# Mutating a Minibinder Against a Clan AA Aspartic Protease

The target is a Clan AA aspartic protease from Planctomycetia, and the binder is a 72-residue minibinder.

Target sequence: MIIGTVRGRQPLIRLTIRGFGGRQQEIEAVVDSGYTGWLTLPPTAIAALSLRWQTFGRGVLADGSVSAFDVYQAKVVWDGHLRRVFVDEFNAVPLVGMALLRGYECRMQVRARGKITIKQLPRR

Starting binder sequence: MRRLVLETFIPGHEPHREEVEAPDAEARATMVALFRRALERADRLGAAPEEVTYRFEDDELGPFWMPLFKIR

Predicted structure:
């Protein structure tokens, strides 16, 4: 189970990201159900973690525009387990998306310092 | 110099192919330019982003597809 907090009207969790060469960084990310990928990171974090470029992708942004983005590979400690994920390079606060949340229940107490819980759904 | 190709697939239309040569230093900018032109064409044809598939061919990187994500 992952625990987070609402701060600045954003649902925040902390994640450990593992990159190349034993590099590791703990980051704070916004849980964003409107983002369909796994994780976004700013260029500075991608460089610091020496993430390996994977492909050139495209994103549909909130204003309806479509842009091209670099996609990297990383590992994330997610609910006590190491997961291989794609990272979309995006120059903003890190986002956790629906691809990473798949199979989990996300509960948010939407108020100042409200609790966020991300809990694995029952297997079928 | 390296050869860059973008293939664009839209249901109901023939595949579209554009090819450009560029120096290594300009390859990323050239990929962006190729994609923007293909995107403008897809918009003119009324295709939703989810309906369109884009495949690059790069002498150095080989072939790859452009995955799609959304941010609200």
């Amino acid at each position: 189970m992952i625990i987070g907090t609402v701060r600045g009207r954003q649902p925040l969790i902390r994640l450990t990201i593992r990159g190349f060469g034993g590099r590791q960084q703990e980051i704070e990310a916004v849980v964003d159900s409107g983002y369909t990928g796994w994780l976004t990171l700013p260029p500075t974090a991608i460089a610091a973690l020496s993430l390996r470029w994977q492909t050139f992708g495209r994103g549909v942004l909130a204003d309806g525009s479509v842009s091209a983005f670099d996609v990297y590979q990383a590992k994330v400690v997610w609910d006590g387990h190491l997961r291989r994920v794609f990272v979309d390079e995006f120059n903003a606060v890190p986002l956790v998306g629906m691809a990473l949340l798949r199979g989990y229940e996300c509960r948010m107490q939407v108020r100042a310092r409200g609790k966020i819980t991300i809990k694995q759904l029952p297997r079928r | 110099m390296r050869r860059l190709v973008l293939e664009t697939f839209i249901p109901g239309h023939e595949p579209h192919r554009e090819e450009v040569e560029a120096p290594d230093a300009e390859a990323r900018a050239t990929m962006v330019a190729l994609f923007r032109r293909a995107l403008e064409r897809a918009d003119r044809l009324g295709a939703a982003p989810e309906e369109v598939t884009y495949r690059f061919e790069d002498d150095e990187l080989g072939p790859f597809w452009m995955p799609l994500f959304k941010i609200r």

Every structure, contact and outcome described here was computed, and none was measured in an assay.

## Lys70Tyr and Arg72Leu

The first round replaced two positively charged residues near the binder's C-terminus: Lys70, on the last strand, became Tyr, and Arg72, in the loop after it, became Leu. The double mutant outperformed the starting design in silico, so both mutations were carried forward.

Lys70 had paired with the target's Thr36 through its backbone and packed against the same residue. Tyr70 kept all of that and also reached the target's Val60. Arg72 had touched the target only through backbone pairing with Gly34; Leu72 kept the pairing and laid its side chain against that glycine. Elsewhere, binder Phe64 gained contact with target Trp53, while binder Ile71 lost target Leu95. A likely reason is that uncharged, greasier side chains suit this edge better than charged ones, though the round cannot divide the credit between the two.

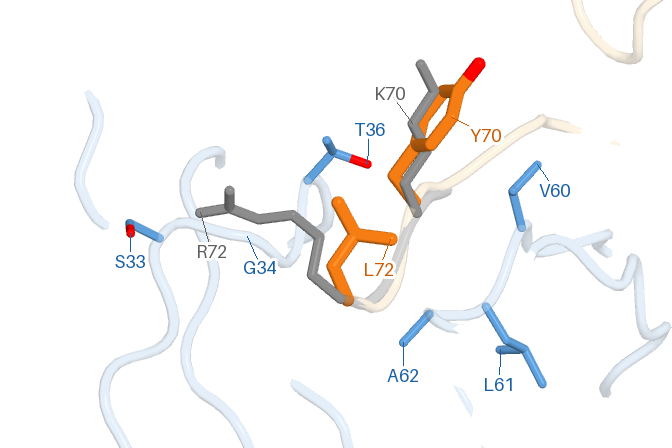
Lys70Tyr and Arg72Leu beside target residues Gly34, Thr36 and Val60, with the old side chains in gray, the new ones in orange and the target's residues in blue. In every panel, a dashed line is a polar contact in that particular model; the text goes by what most predictions agree on, which may be fewer bonds.

## Phe69Val

Next came a single mutation on the last strand, Phe69Val. It was favored by the calculation over the parent sequence, and Val69 was kept.

Binder Phe69 had packed on the target's own Phe69 and on Asp88, while its backbone paired with target Arg58 and Val60. Val69 preserved both backbone pairings and the contact with target Phe69, but touched Tyr35 instead of Asp88. Because this mutation was tested alone, the gain belongs to it. One plausible reading is that the smaller side chain avoids setting a large greasy ring beside a charged aspartate.

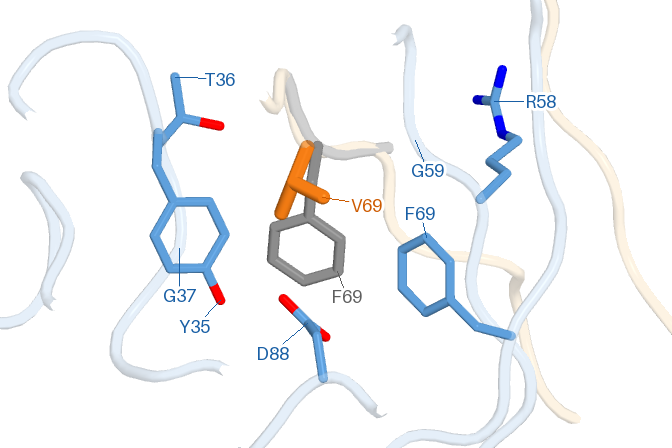
Phe69Val on the binder's last strand, near target residues Tyr35, Phe69 and Asp88.

## Leu61Thr and Tyr70Leu

This round paired Leu61Thr, on the neighboring strand 4, with Tyr70Leu, on the last strand. Computed binding went down, and the parent sequence stayed as it was.

Leu61 had packed on target Trp53, whereas Thr61 made no steady contact. Leu70, by contrast, kept every contact Tyr70 had made: the backbone hydrogen bonds to Thr36 and the packing on Thr36 and Val60. Nearby, binder Phe64 gained target Phe56, but Pro49 lost Val60 and Trp65 lost its backbone hydrogen bond to Thr55. The smaller, more polar threonine may simply have been a poor partner for the tryptophan, but the two mutations were not separated.

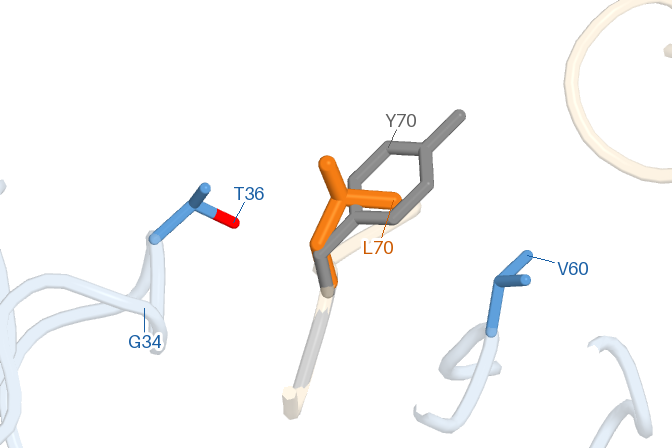
Tyr70Leu beside target residues Thr36 and Val60.

## Met66Glu and Tyr70Asn

Here Met66, in the loop leading into the last strand, became Glu, and Tyr70 became Asn. By the model, this double mutant was far less likely to bind than the parent sequence, which was retained.

Met66 had packed on target Phe56, Gly57 and Arg58, with a backbone hydrogen bond to Arg58. Glu66 formed a salt bridge with Arg58 and a side-chain hydrogen bond to that residue's backbone, but lost Phe56 and Gly57. Asn70 hydrogen-bonded to Thr36 and Asp88, and its backbone now paired with Arg58 and Val60 instead of Thr36. On the helix, Arg28 exchanged its salt bridge with Asp70 for packing on Trp53, and Phe35 exchanged Val66 for Phe56 and Gly57. New polar contacts were evidently not enough here, perhaps because they came at the expense of greasy packing.

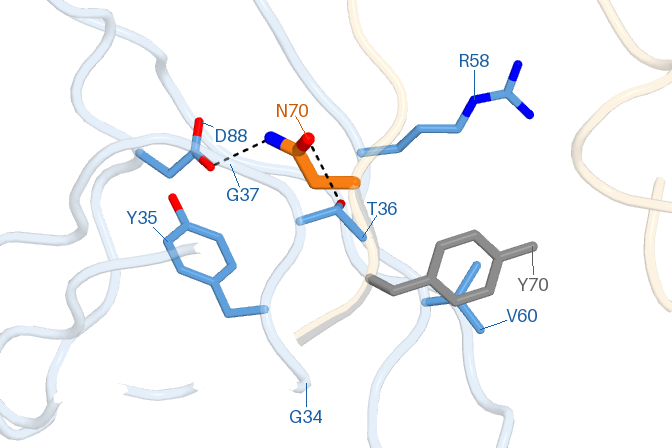
Tyr70Asn near target residues Thr36, Arg58, Val60 and Asp88.

## Phe35Tyr

A single mutation on the binder's helix, Phe35Tyr, adds one hydroxyl group to an aromatic ring. It underperformed the parent sequence in silico, and Phe35 remained.

Phe35 had packed on target Arg58, Val66 and Ala68. Tyr35 held on to Arg58 and Ala68 but lost Val66. Since nothing else was changed, the drop can be assigned to this mutation. The added polar group probably sits less comfortably against the greasy valine and alanine.

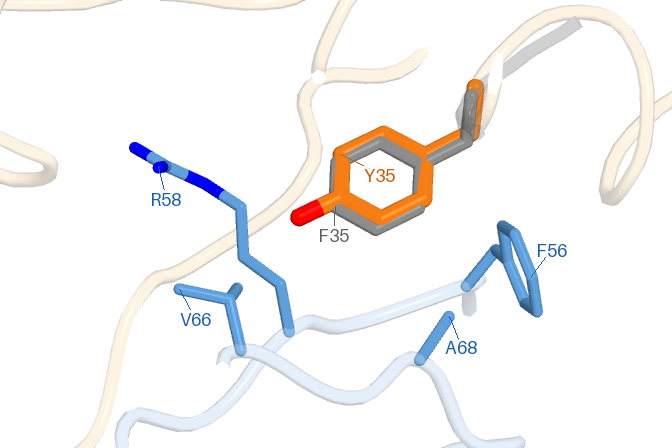
Phe35Tyr on the binder's helix, facing target residues Arg58, Val66 and Ala68.

## Met66Ala and Pro67Met

This round shortened Met66 to Ala and replaced the adjacent Pro67, at the start of the last strand, with Met. The pair was more likely to bind than the parent sequence, by the model, and both mutations were carried forward.

Ala66 only grazed target Thr55, Phe56 and Arg58, giving up Met66's packing and backbone hydrogen bond. Pro67 had packed on Thr55 and Gly57 and paired with Arg58 through its backbone. Met67 packed on Thr55 and Phe86, and its backbone paired with both Phe56 and Arg58. Around them, Arg28 traded its salt bridge with Asp70 for Trp53, Phe35 traded Val66 for Phe56 and Gly57, and Ile71 lost target Phe69. Proline limits backbone hydrogen bonding, so removing it may have helped the strand pair, but the two mutations were tested only together.

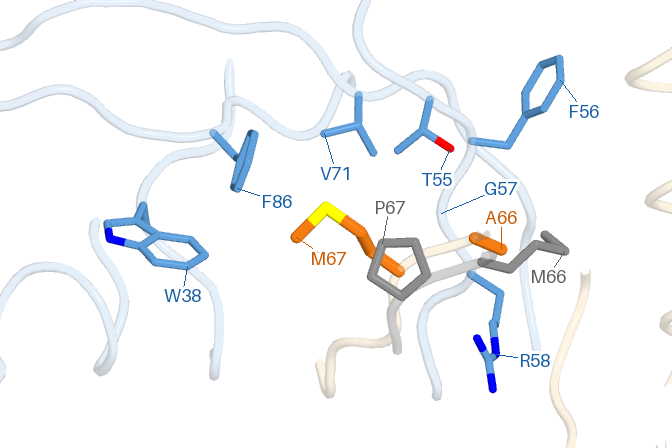
Met66Ala and Pro67Met near target residues Thr55, Phe56, Arg58 and Phe86.

## Arg28Glu, Leu39Arg and Val69Arg

Three charge-changing mutations arrived together: Arg28Glu and Leu39Arg on the helix, and Val69Arg on the last strand. The calculation strongly disfavored the combination, and the parent sequence was unchanged.

In the parent model, Arg28 packed on target Trp53 and Phe56, Leu39 on Arg58 and Ala68, and Val69 on Tyr35 and Phe69, with backbone pairing to Arg58 and Val60. The variant was not placed on the target with any confidence, so its new contacts cannot be read. One possible factor is Leu39Arg, which would bring a positive charge toward the target's positively charged Arg58.

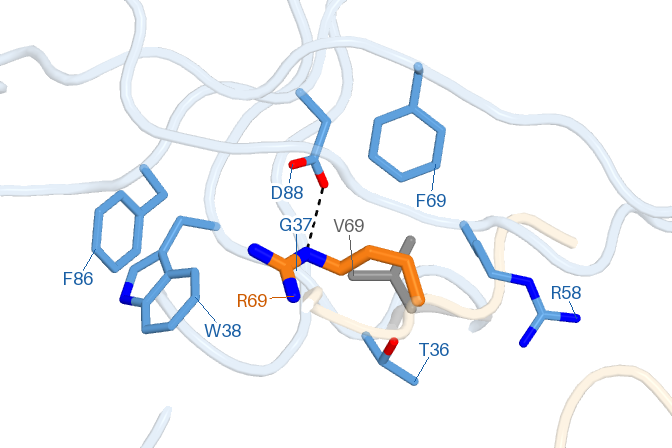
Val69Arg in the region of target residues Arg58, Phe69 and Asp88.

## Phe56Leu

Phe56 of the binder lies on strand 3 and packs on the target residue that happens to share its name and number. Its replacement by Leu, tested alone, caused a large fall in computed binding, so Phe56 stayed.

Leu56 still packed on target Phe56, but binder Phe64 lost its own contact with that residue. The size of the drop suggests that a flat aromatic ring matters here, and that leucine's greasiness alone is a poor substitute.

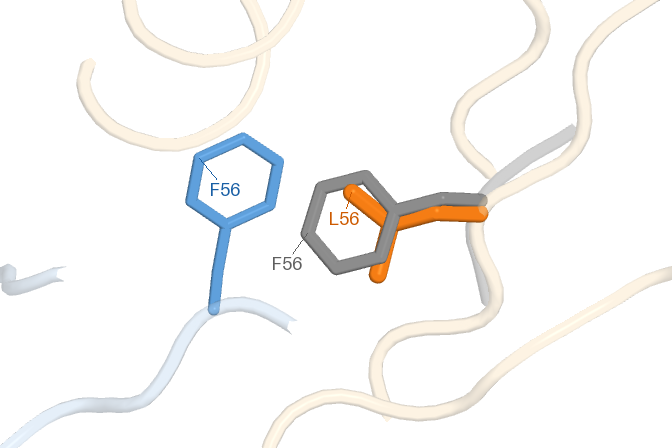
Phe56Leu on the binder, next to target residue Phe56.

## Phe64Ser and Val69Leu

Phe64, on strand 4, became Ser, while Val69 became Leu. The pair fell far short of the parent sequence in silico and was not adopted.

Phe64 had packed on target Trp53, Thr55 and Phe56; Ser64 merely brushed Thr55. Leu69 kept the backbone pairing with Arg58 and Val60 and the contact with target Phe69, but touched Asp88 in place of Tyr35. Met67 gained Val71, and Leu61 lost Trp53. Serine is probably too small and polar to replace a ring among aromatic neighbors, although leucine's share of the loss is unknown.

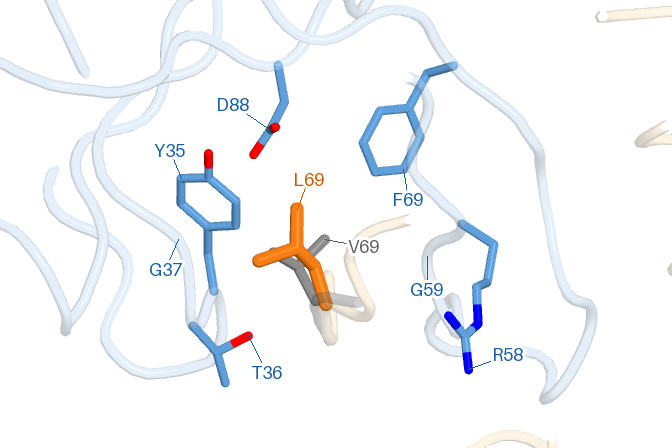
Val69Leu near target residues Tyr35, Phe69 and Asp88.

## Leu39Arg, Leu61Ser and Met67Ser

This round swapped three greasy residues for polar or charged ones: Leu39Arg on the helix, Leu61Ser on strand 4 and Met67Ser on the last strand. The model judged the triple mutant much less likely to bind, and the parent sequence held.

Leu39 had packed on target Arg58 and Ala68, Leu61 on Trp53, and Met67 on Thr55 and Phe86 while pairing with Phe56 and Arg58. No reliable placement emerged for the variant, so there are no new contacts to compare. Removing three greasy side chains at once plausibly weakened the packing, but no single mutation can be blamed.

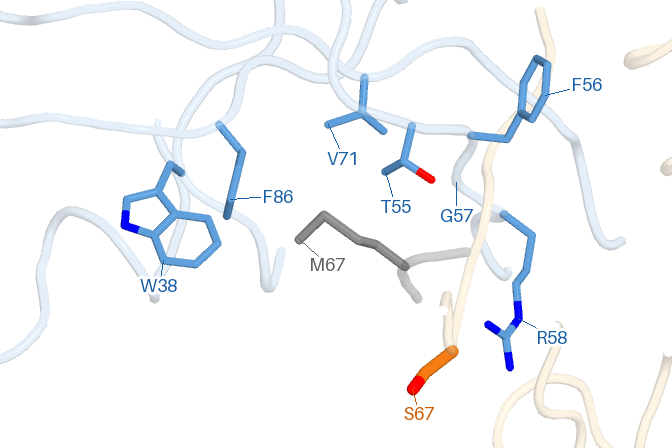
Met67Ser, laid onto the earlier design's pose, near target residues Thr55, Phe56, Arg58 and Phe86.

## Leu68Ala, Val69Arg and Ile71Val

Three neighbors at the binder's C-terminal end changed together: Leu68Ala, Val69Arg and Ile71Val. The result was disfavored by the calculation, and none of the three was kept.

Ala68 still touched target Arg58, as Leu68 had. Arg69 formed a salt bridge with Asp88, packed on Gly37, Trp38, Phe69 and Asp88, and kept its backbone pairing with Arg58 and Val60. Val71 retained Tyr35, Leu61 and its backbone pairing with Val60 and Ala62, and added Phe90. Arg28 even regained its salt bridge with Asp70. These contacts look at least as rich as before, so they do not explain the decline.

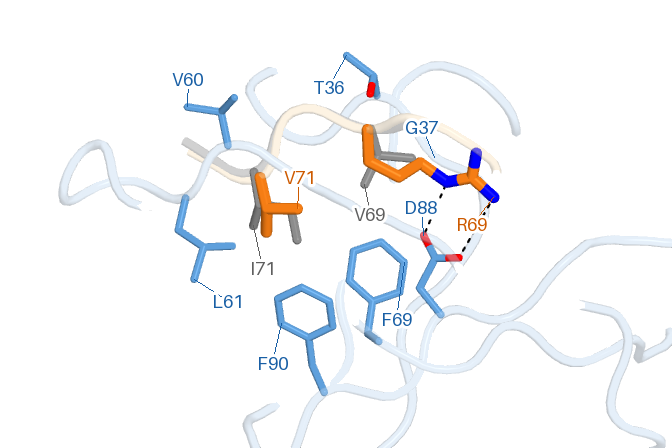
Val69Arg and Ile71Val near target residues Gly37, Leu61, Asp88 and Phe90.

## Arg28Asp and Ala66Leu

Arg28Asp reversed a charge on the helix, and Ala66Leu enlarged the small loop residue. Together they brought a large drop in computed binding, leaving the parent sequence in place.

Arg28 had packed on target Trp53 and Phe56, and Ala66 had only skimmed Thr55, Phe56 and Arg58. The variant's pose was too uncertain to show what replaced those contacts. An aspartate at position 28 would probably be repelled by the target's nearby Asp70, but the effect of Leu66 cannot be separated from it.

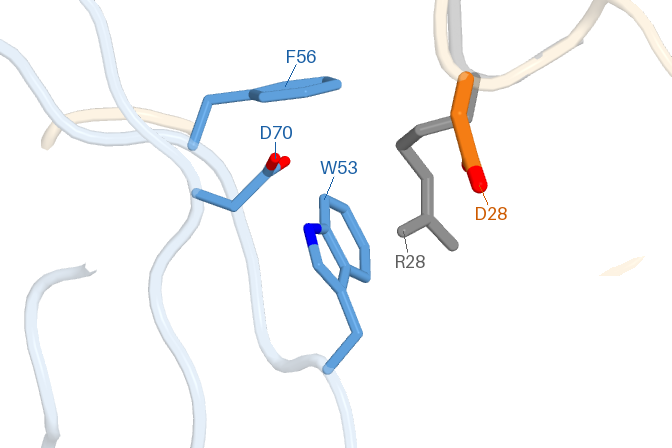
Arg28Asp, laid onto the earlier design's pose, near target residues Trp53, Phe56 and Asp70.

## Arg36Lys, Phe64Trp and Val69Ile

These three mutations were conservative in character: Arg36Lys on the helix, Phe64Trp on strand 4 and Val69Ile on the last strand. Even so, the triple mutant was far less likely to bind, by the model, and the parent sequence remained.

Lys36 packed on target Ala68, which Arg36 had only grazed. Trp64 kept Trp53 and Thr55 and added a side-chain hydrogen bond to Thr55, but lost Phe56. Ile69 kept all of Val69's contacts and added Gly59. Leu61 lost Trp53. The bulkier tryptophan may have disturbed the packing around it, though the contacts alone do not account for so large a fall.

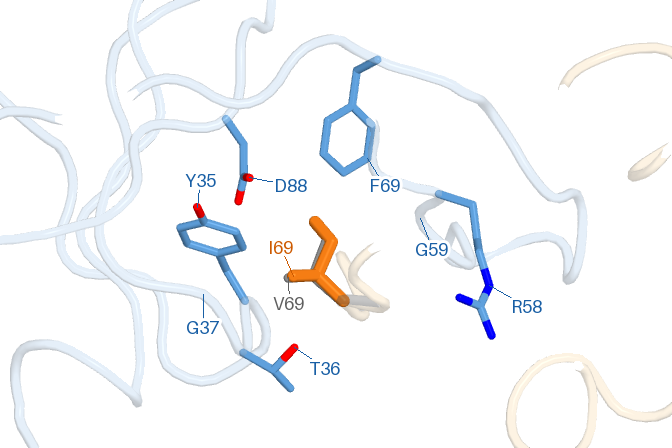
Val69Ile near target residues Tyr35, Gly59 and Phe69.

## Glu50Met and Leu72Tyr

Two loop residues changed here: Glu50 became Met, and Leu72 became Tyr. The pair underperformed the parent sequence in silico, and neither mutation was retained.

Position 50 made no steady contact with the target before or after. Tyr72 kept the backbone pairing and packing with Gly34 and added Ala62, while Arg28 regained its salt bridge with Asp70. Nothing was visibly lost, so the contacts leave the poorer result unexplained.

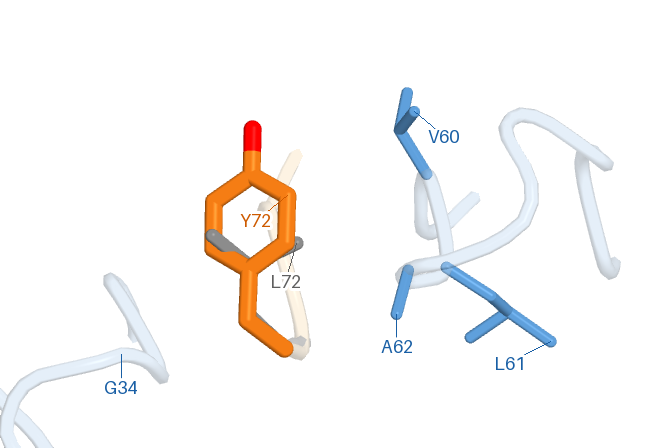
Leu72Tyr near target residues Gly34 and Ala62.

## Met67Gln and Leu68Phe

On the last strand, Met67 became Gln and Leu68 became Phe. The calculation found essentially no difference from the parent sequence, which was therefore left as it was.

Gln67 kept the backbone pairing with target Phe56 and Arg58 and gained another backbone hydrogen bond to Arg58. Its side chain stayed on Phe86 but exchanged Thr55 for Val71. Phe68 kept Arg58 and added Val60. Arg28 regained its salt bridge with Asp70, while Leu39 lost Ala68. Small gains and losses may have offset one another.

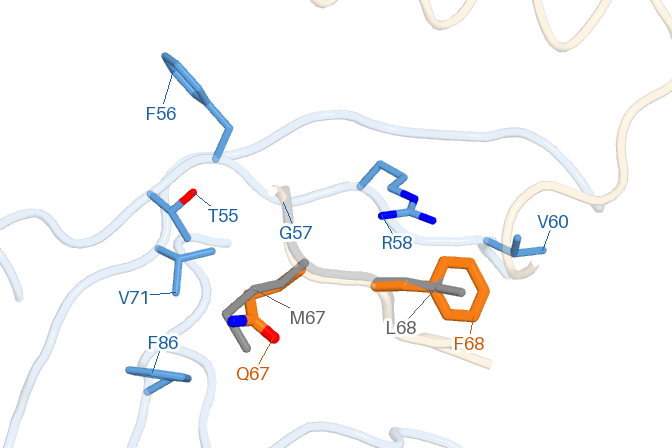
Met67Gln and Leu68Phe near target residues Arg58, Val60, Val71 and Phe86.

## Arg28Tyr, Phe35Met and Leu39Met

This round remodeled the helix face with Arg28Tyr, Phe35Met and Leu39Met. Computed binding went down sharply, and all three original residues stayed.

Tyr28 kept target Trp53 and Phe56 and added packing and a hydrogen bond with Asp70. The other two lost ground: Met35 touched only Arg58, where Phe35 had also covered Phe56, Gly57 and Ala68, and Met39 kept Ala68 but lost Arg58. On strand 4, Leu61 lost Trp53 and Phe64 lost Phe56. Loss of the aromatic ring at position 35 is a reasonable suspect, but the mutations were not tested apart.

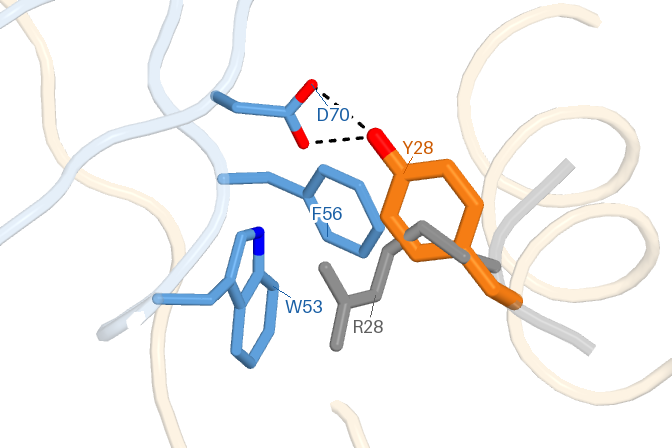
Arg28Tyr near target residues Trp53, Phe56 and Asp70.

## Val32Gly, Leu68Phe and Val69His

Val32Gly on the helix was combined with Leu68Phe and Val69His on the last strand. The triple mutant outperformed the parent sequence in silico, and all three mutations were carried forward.

Gly32 only grazed target Phe56, on which Val32 had packed. Phe68 kept Arg58 and added Val60. His69 gave up Tyr35 and target Phe69, but its side chain hydrogen-bonded to Thr36 and to the backbone of Gly37, and it packed on both. Its backbone pairing with Arg58 and Val60 survived. Met67 gained a backbone hydrogen bond to Arg58, Ile71 gained target Phe69, and Phe64 lost Phe56. Histidine's ability to form side-chain hydrogen bonds, which valine lacks, may have contributed, but the credit belongs to the set.

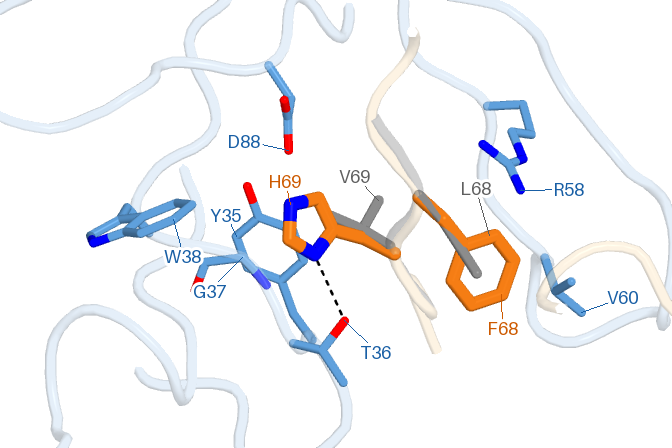
Leu68Phe and Val69His near target residues Thr36, Gly37, Arg58 and Val60.

## Leu61Ala and Phe64Tyr

Both mutations here fell on strand 4: Leu61Ala and Phe64Tyr. Their combined outcome was level with the parent sequence, so neither was adopted.

Leu61 was by now barely in contact with target Trp53, and Ala61 made no steady contact at all. Tyr64 packed on Trp53 and Thr55 just as Phe64 had. Trimming a side chain that contributes little, while keeping an aromatic ring at position 64, would be expected to change little.

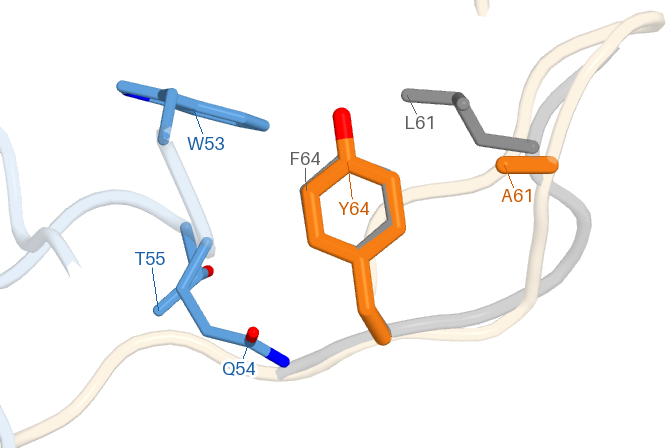
Leu61Ala and Phe64Tyr near target residues Trp53 and Thr55.

## The Final Design

The best design overall was the one that gained Gly32, Phe68 and His69, on top of Ala66, Met67, Tyr70 and Leu72 from earlier rounds. It was strongly favored over the starting design by the calculation, and its interface was modelled with confidence.

Final binder sequence: MRRLVLETFIPGHEPHREEVEAPDAEARATMGALFRRALERADRLGAAPEEVTYRFEDDELGPFWAMFHYIL

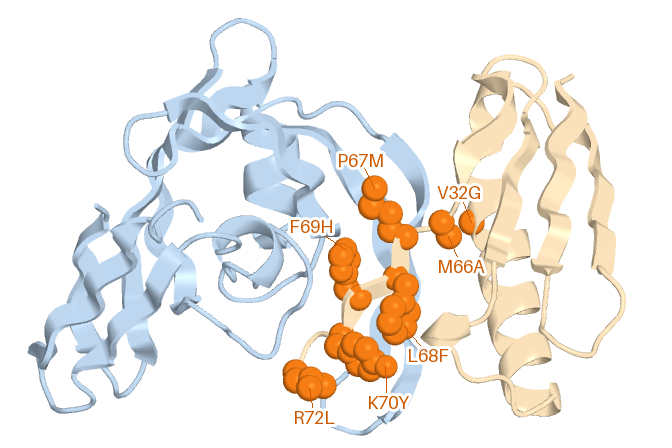
The whole final complex, with the target in pale blue, the binder in pale orange and the side chains that differ from the start shown as orange spheres.

## What This Target Wants From a Binder

The predictions favor an aromatic, greasy core facing target residues Trp53 to Arg58. The clearest evidence is at positions 35 and 56, where single mutations showed that Phe was preferred to Tyr and to Leu, respectively. At position 64, Phe is a sound choice and Tyr appeared tolerable, while Ser and Trp occurred only in losing combinations. Leu39 also seems worth keeping, since Arg and Met there appeared only in sharply worse designs.

The last strand carries much of the remaining interface through backbone pairing with Thr36, Phe56, Arg58 and Val60. At position 69, Val was clearly preferred to Phe, and His did well as part of a set; Leu, Ile and Arg appeared only in poorer combinations. Met at position 67 is supported, with Gln a possible alternative, and so is Phe at 68. Tyr at 70 and Leu at 72 improved the design together, so their separate worth is unknown.

Position 28 calls for caution. Arg can pack on Trp53 and Phe56 or form a salt bridge with Asp70, and every design that replaced it, with Glu, Asp or Tyr, fared much worse, though always alongside other mutations. A small Ala at position 66 is compatible with the best design.

What to avoid, on this evidence, is trading greasy contacts for polar or charged ones in the core, or assuming that an added salt bridge or hydrogen bond will pay for itself. Several variants gained such contacts and still lost predicted binding. Contacts are a guide to these outcomes, not a full explanation of them.